Mutating a minibinder against ribosomal protein eL30

The target is the archaeal large ribosomal subunit protein eL30.

Target sequence: MVKTRSRKKGKRGGPEKSTLSTIPREIRRAVDTGKVVFGSRQGIDFAEKEGKAKLLVVSSNCPKDLKETVENNCKKSQTAFFEFTGTSVELGSLCGKPFLVAVLSVLDEGNSDILKVIGKK

Starting binder: PDREFVRLVREGAGELRTLKRLNRLSKRLFRERRRRGELSEEEIDAWEESIEFMDKEIRDEEKYQ

Structure prediction before any mutation:
């Protein structure tokens, strides 16, 4: 009378690696394989200098004045600029850091495709 | 240690309480790694900025309550 097929132990390996969206995955890959500098002070400086950084990323809750300064510097220096949809806490966590990241600068994308996925030229 | 911070962020429970726990953990890790000489000047600058932002956010949330 009883027919149970409850093999719901869920013998799955590690976490769902394929659930990461493309942009967050490529940011982390740039951190892991390239050269990324964290911090608004250095980000403002890199954004101002043509050819130093390839991309500036800001968090969604980056203070408005700071975000505007970085964005305007990027426009003047023709540096790519991207606003991450997550908060500073989320961006820091994504980068594997035990601190908040409001601004980061990608100097070398390493093995990542971040520059391609952010924007086509 | 980095995993503990990441786990707390993913749990997301109780904004002010979570922020305070993250702040305490981050400050402890910062002091420990700085003392051990494991941080570059760029890393120190970034981590100090994070602490300033988090301290301010906690202060602002406490005033709201």
């Amino acid at each position: 009378m009883v027919k149970t097929r409850s093999r719901k132990k869920g013998k799955r390996g590690g976490p769902e690696k394929s659930t990461l969206s493309t942009i967050p995955r490529e940011i982390r890959r740039a951190v892991d394989t390239g050269k990324v500098v964290f911090g608004s002070r250095q980000g403002i400086d890199f954004a101002e200098k043509e050819g130093k950084a390839k991309l500036l990323v800001v968090s969604s809750n980056c203070p408005k004045d700071l975000k505007e300064t970085v964005e305007n510097n990027c426009k003047k220096s023709q540096t790519a600029f991207f606003e991450f949809t997550g908060t500073s806490v989320e961006l820091g966590s994504l980068c594997g850091k035990p601190f908040l990241v409001a601004v980061l600068s990608v100097l070398d994308e390493g093995n990542s495709d971040i520059l391609k996925v952010i924007g086509k030229k | 240690p980095d995993r503990e911070f990441v786990r707390l962020v993913r749990e997301g429970a109780g904004e002010l309480r979570t922020l305070k726990r993250l702040n305490r953990l981050s400050k402890r890790l910062f002091r420990e790694r700085r003392r051990r000489g494991e941080l570059s000047e760029e890393e120190i600058d970034a981590w100090e900025e994070s602490i300033e932002f988090m301290d301010k956010e906690i202060r602002d949330e406490e005033k709201y309550q």

All structures and effects described here come from computation, and none from experiment.

What does E57L, in the binder's third helix, do?

Result: Predicted binding is essentially unchanged. E57 has no steady partner, and leucine only grazes target N61 and L100, apparently too lightly to matter. The starting design remains the running best.

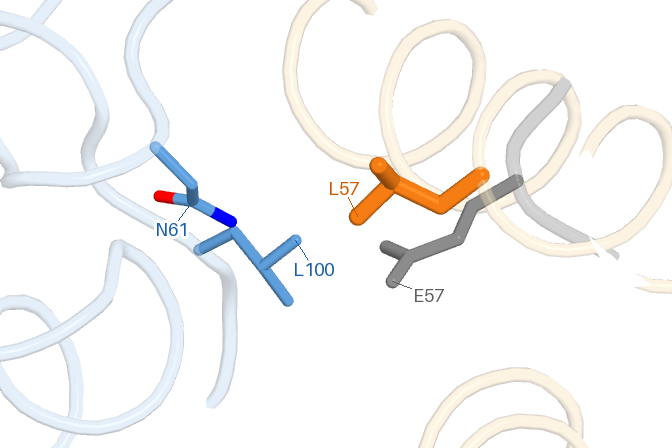
E57L near target N61 and L100, with the old side chain gray, the new one orange and target residues blue. These views use one predicted model apiece and draw its polar contacts as dashes; the description keeps to bonds found in a majority of the models.

How does F5W/A13P/D45E/F53M fare?

Result: Predicted affinity increases. In helix 1, the larger W5 keeps phenylalanine's contacts with target P98 and F99 and adds S93. In helix 3, the longer E45 forms a salt bridge with target R41, which aspartate only brushed. M53 keeps target A102 but loses P63, and loop residue P13 lightly touches target V89. No mutation can be credited alone, and all four enter the running best.

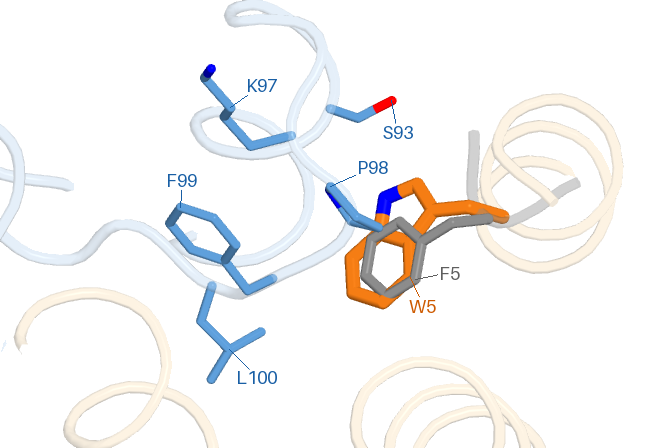
F5W with target S93, K97, P98, F99 and L100.

What follows from L29G in helix 2?

Result: Predicted binding is greatly reduced. L29 rests against target P98, and glycine has no side chain to cover that ring. Losing this nonpolar contact probably explains the drop, though glycine may also loosen the helix. L29 stays.

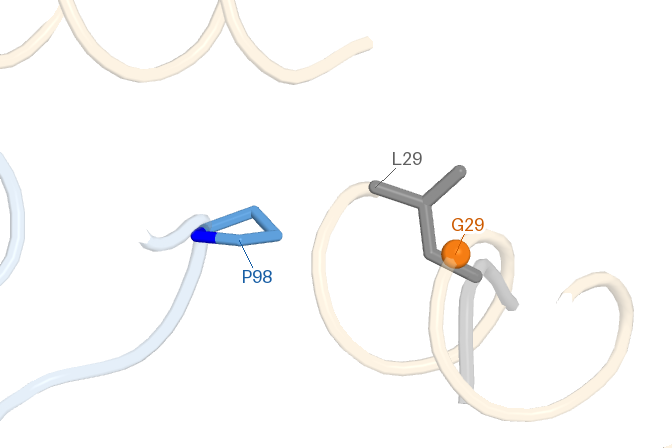
L29G beside target P98.

What is the effect of D2E/E45S/A46S/E49Y?

Result: The mutant is predicted to destabilize the complex severely and is dropped. S45 trades the salt bridge to target R41 for a hydrogen bond. S46 bonds to the target's F38 backbone, replacing alanine's nonpolar contacts with F38 and F99. In the same helix, Y49 still bonds to target S40 but loses glutamate's hold on its backbone and on G39. E2's closer contact with target P98 evidently cannot compensate.

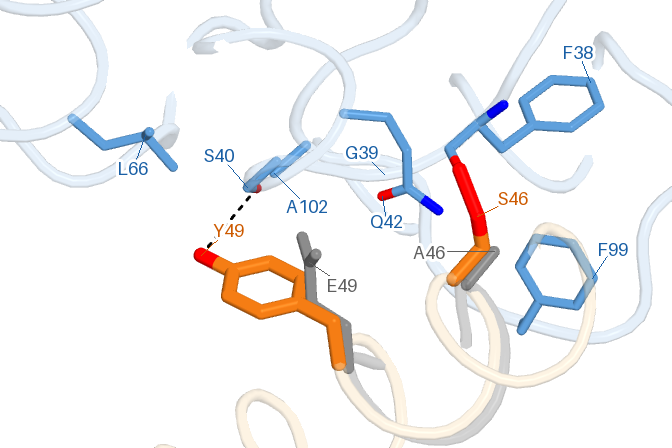
E49Y and A46S among target F38, G39, S40 and F99.

Does T18V, in helix 2, change anything?

Result: Predicted binding is improved, and V18 joins the running best. Neither residue steadily touches the target, so the contacts do not explain the gain.

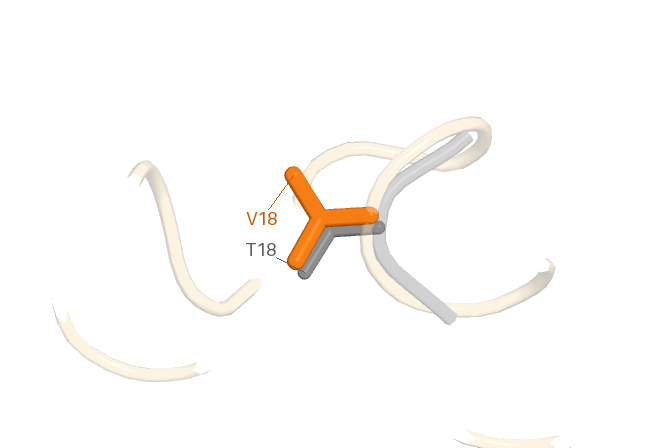
T18V, with no target residue close enough to draw.

How does the complex respond to W5F/V9M/S26A?

Result: Predicted affinity decreases sharply, so the running best stands. F5 retains target P98 but loses F99, while M9 meets target V89 as valine did. In helix 2, A26 lacks the hydroxyl that bonds S26 to the target's P98 backbone. Either loss could contribute.

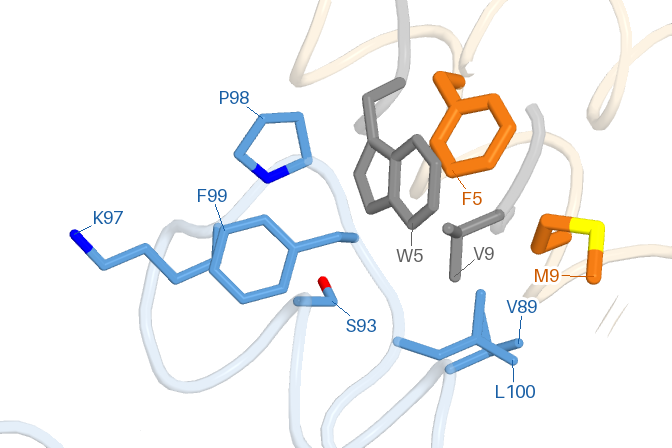
W5F and V9M near target V89, S93, P98 and F99.

What happens with S26N/E42R/S50A?

Result: The combination is computed to be highly unfavorable and is discarded. No reliable binding arrangement emerges, so the new contacts are unknown. Previously, S26 and S50 bonded to the target backbone at P98 and L100, respectively, and E42 in helix 3 skimmed target Q42. Disturbing both backbone bonds may matter, but the cause is not isolated.

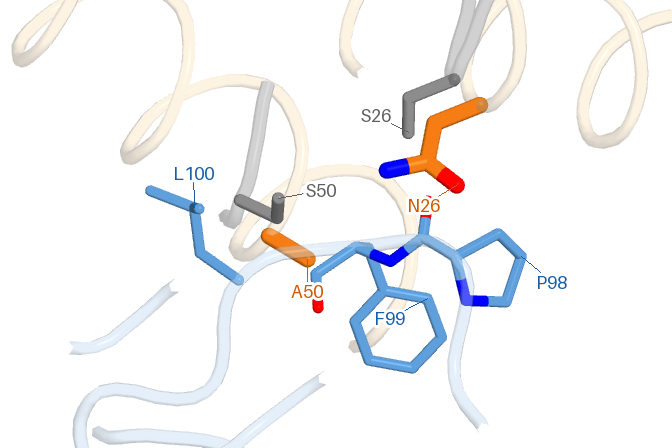
S50A and S26N, laid onto the earlier pose, near target P98, F99 and L100.

What does L22I/A46E/M54E do?

Result: Predicted binding is much reduced, with no dependable model of the complex, and the mutant is set aside. L22 in helix 2 only grazed target V89. In helix 3, A46 lay against target F38 and F99, and M54 against L100. Placing charged glutamates on those nonpolar surfaces is plausibly costly.

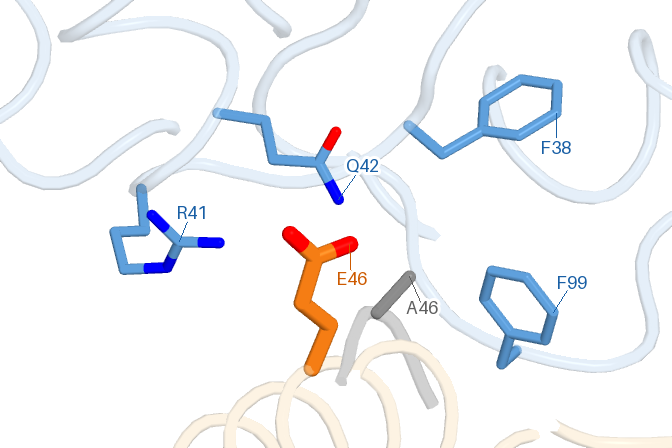
A46E, laid onto the earlier pose, with target F38, R41, Q42 and F99.

And S50V alone, in helix 3?

Result: Predicted affinity decreases steeply, and the binder can no longer be placed reliably. S50 sits against target F99 and L100 and bonds to the L100 backbone. Valine removes the hydroxyl and adds branched bulk, either of which could be responsible. The running best is kept.

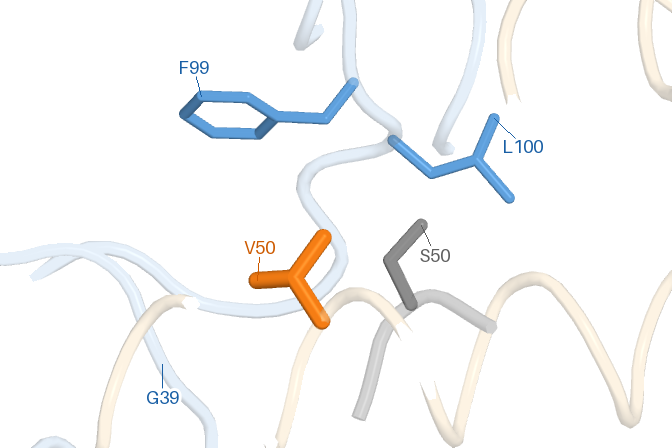
S50V beside target G39, F99 and L100.

How does D2N/S50A/M54L compare?

Result: This mutant is predicted to stabilize the complex and becomes the running best. Where D2 skimmed target P98, N2 in helix 1 bonds to the target's G96 backbone. L54 keeps methionine's contact with target L100, and W5 gains a hydrogen bond to the target's V89 backbone. Credit cannot be divided among the mutations. Still, A50 fits against target F99 and L100 without a hydroxyl, which suggests that valine's problem is bulk.

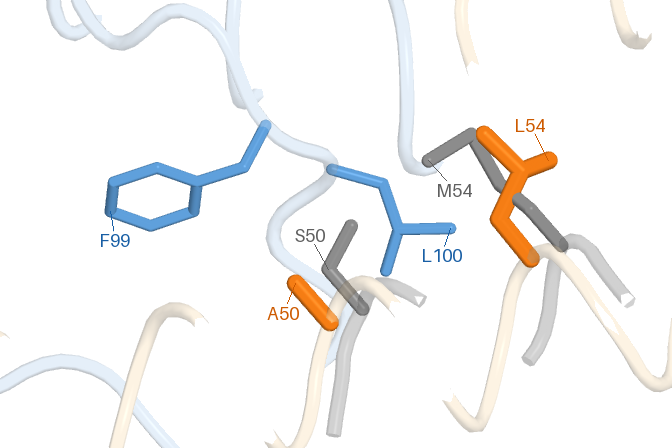
S50A and M54L with target F99 and L100.

What comes of V9I/E45Q/A50I?

Result: The mutant is computed to be strongly unfavorable, yields no trustworthy complex and is rejected. I9 enlarges a helix 1 side chain that met target V89 and E90, and Q45 removes the charge paired with target R41. I50 is a likely culprit, since the smaller valine already seems too large there.

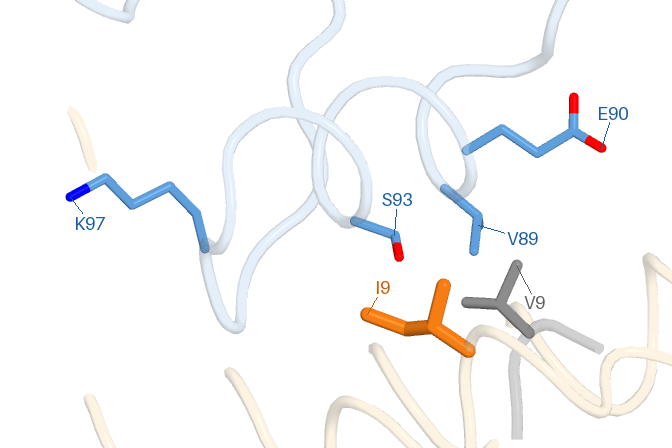
V9I near target V89, E90, S93 and K97.

What is the outcome of N2Y/W5L/E42W?

Result: Predicted binding is reduced, leaving the running best in place. W5 spanned target V89, S93, P98, F99 and L100, whereas leucine holds none of them steadily. Y2 exchanges the bond to target G96 for contact with P98. W42 keeps target V37 and adds Q42 and F46, but gives up the salt bridge E42 now makes with target K35. The new aromatic contacts seem not to repay these losses.

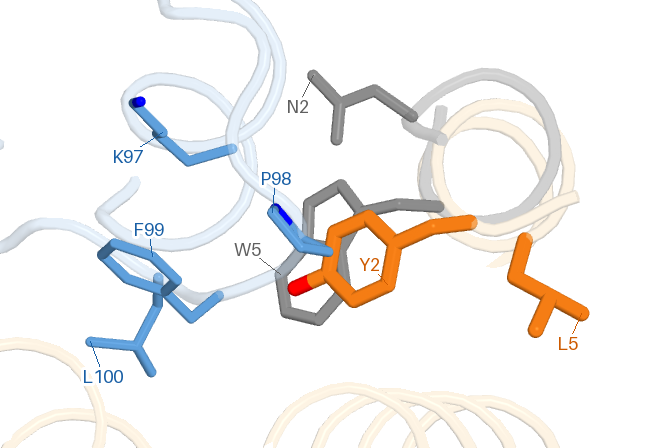
W5L and N2Y near target K97, P98, F99 and L100, with the old binder laid onto the new pose.

How does P1A/L22Y/L29H/E45D behave?

Result: Predicted affinity decreases greatly, and the mutant is not kept. The binder shifts position. Y22 leaves target V89 and only brushes P98 and L100, H29 loses target P98, and the shorter D45 no longer forms a salt bridge with target R41. The unmutated W5 loses several contacts too. Position 1 has no steady partner either way, so the other mutations are likelier causes.

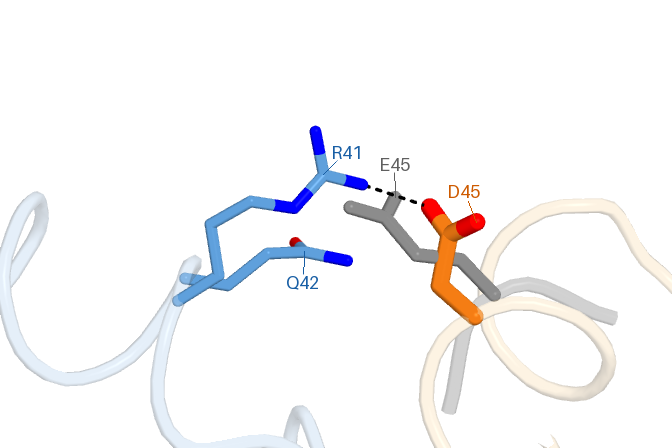
E45D beside target R41 and Q42.

What does N2D/W5F/A50I change?

Result: It is predicted to destabilize the complex greatly, with no credible arrangement found, and is discarded. D2 lacks the amide that can donate a hydrogen bond to target G96, and F5 lacks the ring NH suited to the target's V89 backbone. Both occur in the starting design, which does form a modelled complex, so suspicion falls again on I50 crowding target F99 and L100.

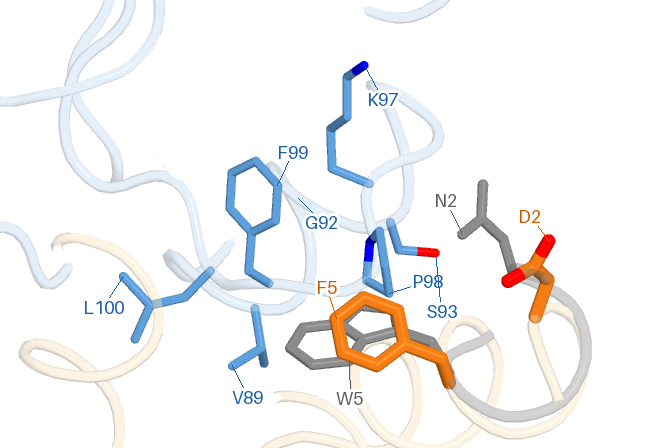
W5F and N2D, laid onto the earlier pose, near target V89, S93, P98 and F99.

What about N2I/L19W/L22E/E49D?

Result: Predicted binding is drastically reduced, and the binder's placement is uncertain. I2 has no polar group for target G96. In helix 2, bulky W19 and charged E22 replace leucines facing the nonpolar target V89. D49 may be too short to reproduce glutamate's bonds to target S40. Any of these could contribute, and none is kept.

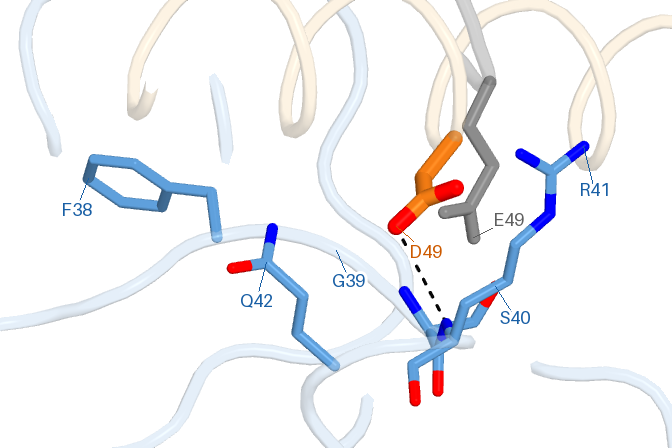
E49D with target F38, G39, S40, R41 and Q42.

How does L22M/E42N/E45A perform?

Result: Predicted affinity decreases, so the running best holds. M22 preserves the contact with target V89, but the salt bridges to target K35 and R41 both disappear. Instead, N42 makes a backbone hydrogen bond with target Q42, which A45 only grazes. W5 also moves its hydrogen bond from target V89 to K97. The lost charge pairs are a plausible cause.

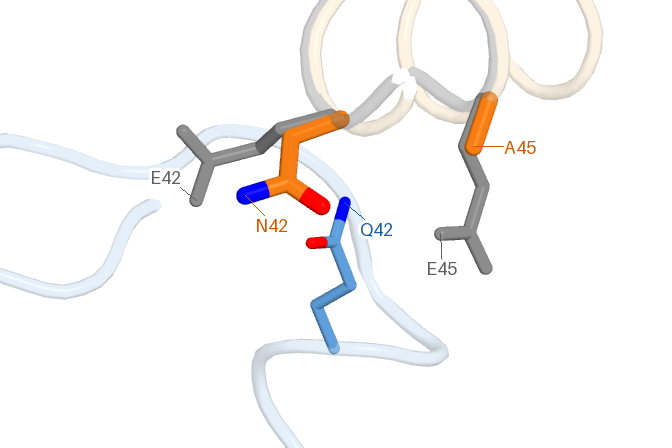
E42N and E45A near target Q42, with the old binder laid onto the new pose.

What is the effect of V6K/E42S/E49F/E57K?

Result: The set is computed to be very unfavorable and is not adopted. F49 meets target L66 and A102 but abandons G39 and the hydrogen bonds to S40. S42 loses target K35 and V37, touching Q42 instead. K6 in helix 1 skims target S93 as valine did, and K57 has no steady partner. The lost polar contacts probably matter most.

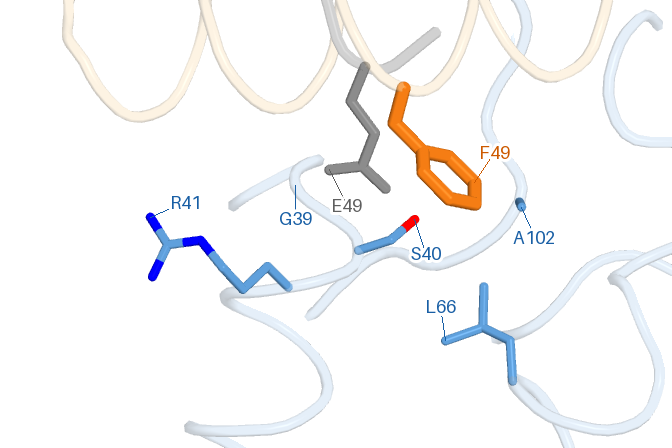
E49F among target G39, S40, R41, L66 and A102.

The best design overall carries D2N/F5W/A13P/T18V/D45E/S50A/F53M/M54L. Its predicted binding is greatly improved over the start, and its interface is modelled with confidence.

Final binder: PNREWVRLVREGPGELRVLKRLNRLSKRLFRERRRRGELSEEEIEAWEEAIEMLDKEIRDEEKYQ

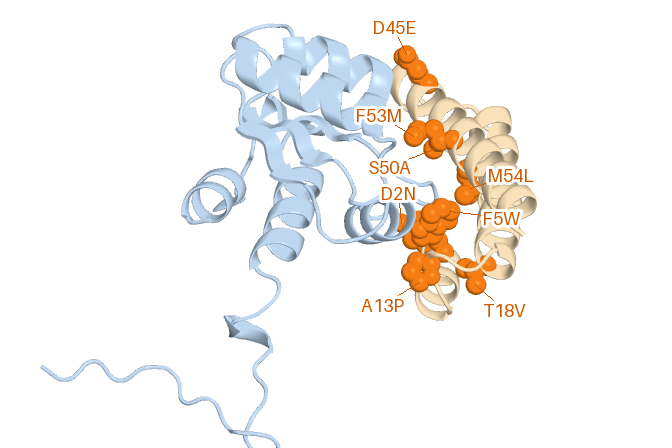
The final complex, with the target pale blue, the binder pale orange and side chains that differ from the start as orange spheres.

The predictions favor nonpolar cover for target P98, F99 and L100, supplied by binder W5, L29, W47, A50, M53 and L54, with V9 and L22 against target V89. Position 50 should stay small, as alanine or serine. Around this core they favor binder N2 and S26 bonding to the target backbone at G96 and P98, E49 bonding to target S40, and E42 and E45 pairing with target K35 and R41. Valine is preferred to threonine at binder position 18, for reasons the contacts leave open.

The clearest things to avoid are glycine at binder position 29 and branched side chains at 50. With less certainty, because these mutations come in groups, the predictions also disfavor shrinking W5, adding charge at 22, 46 or 54, and replacing the glutamates at 42, 45 and 49.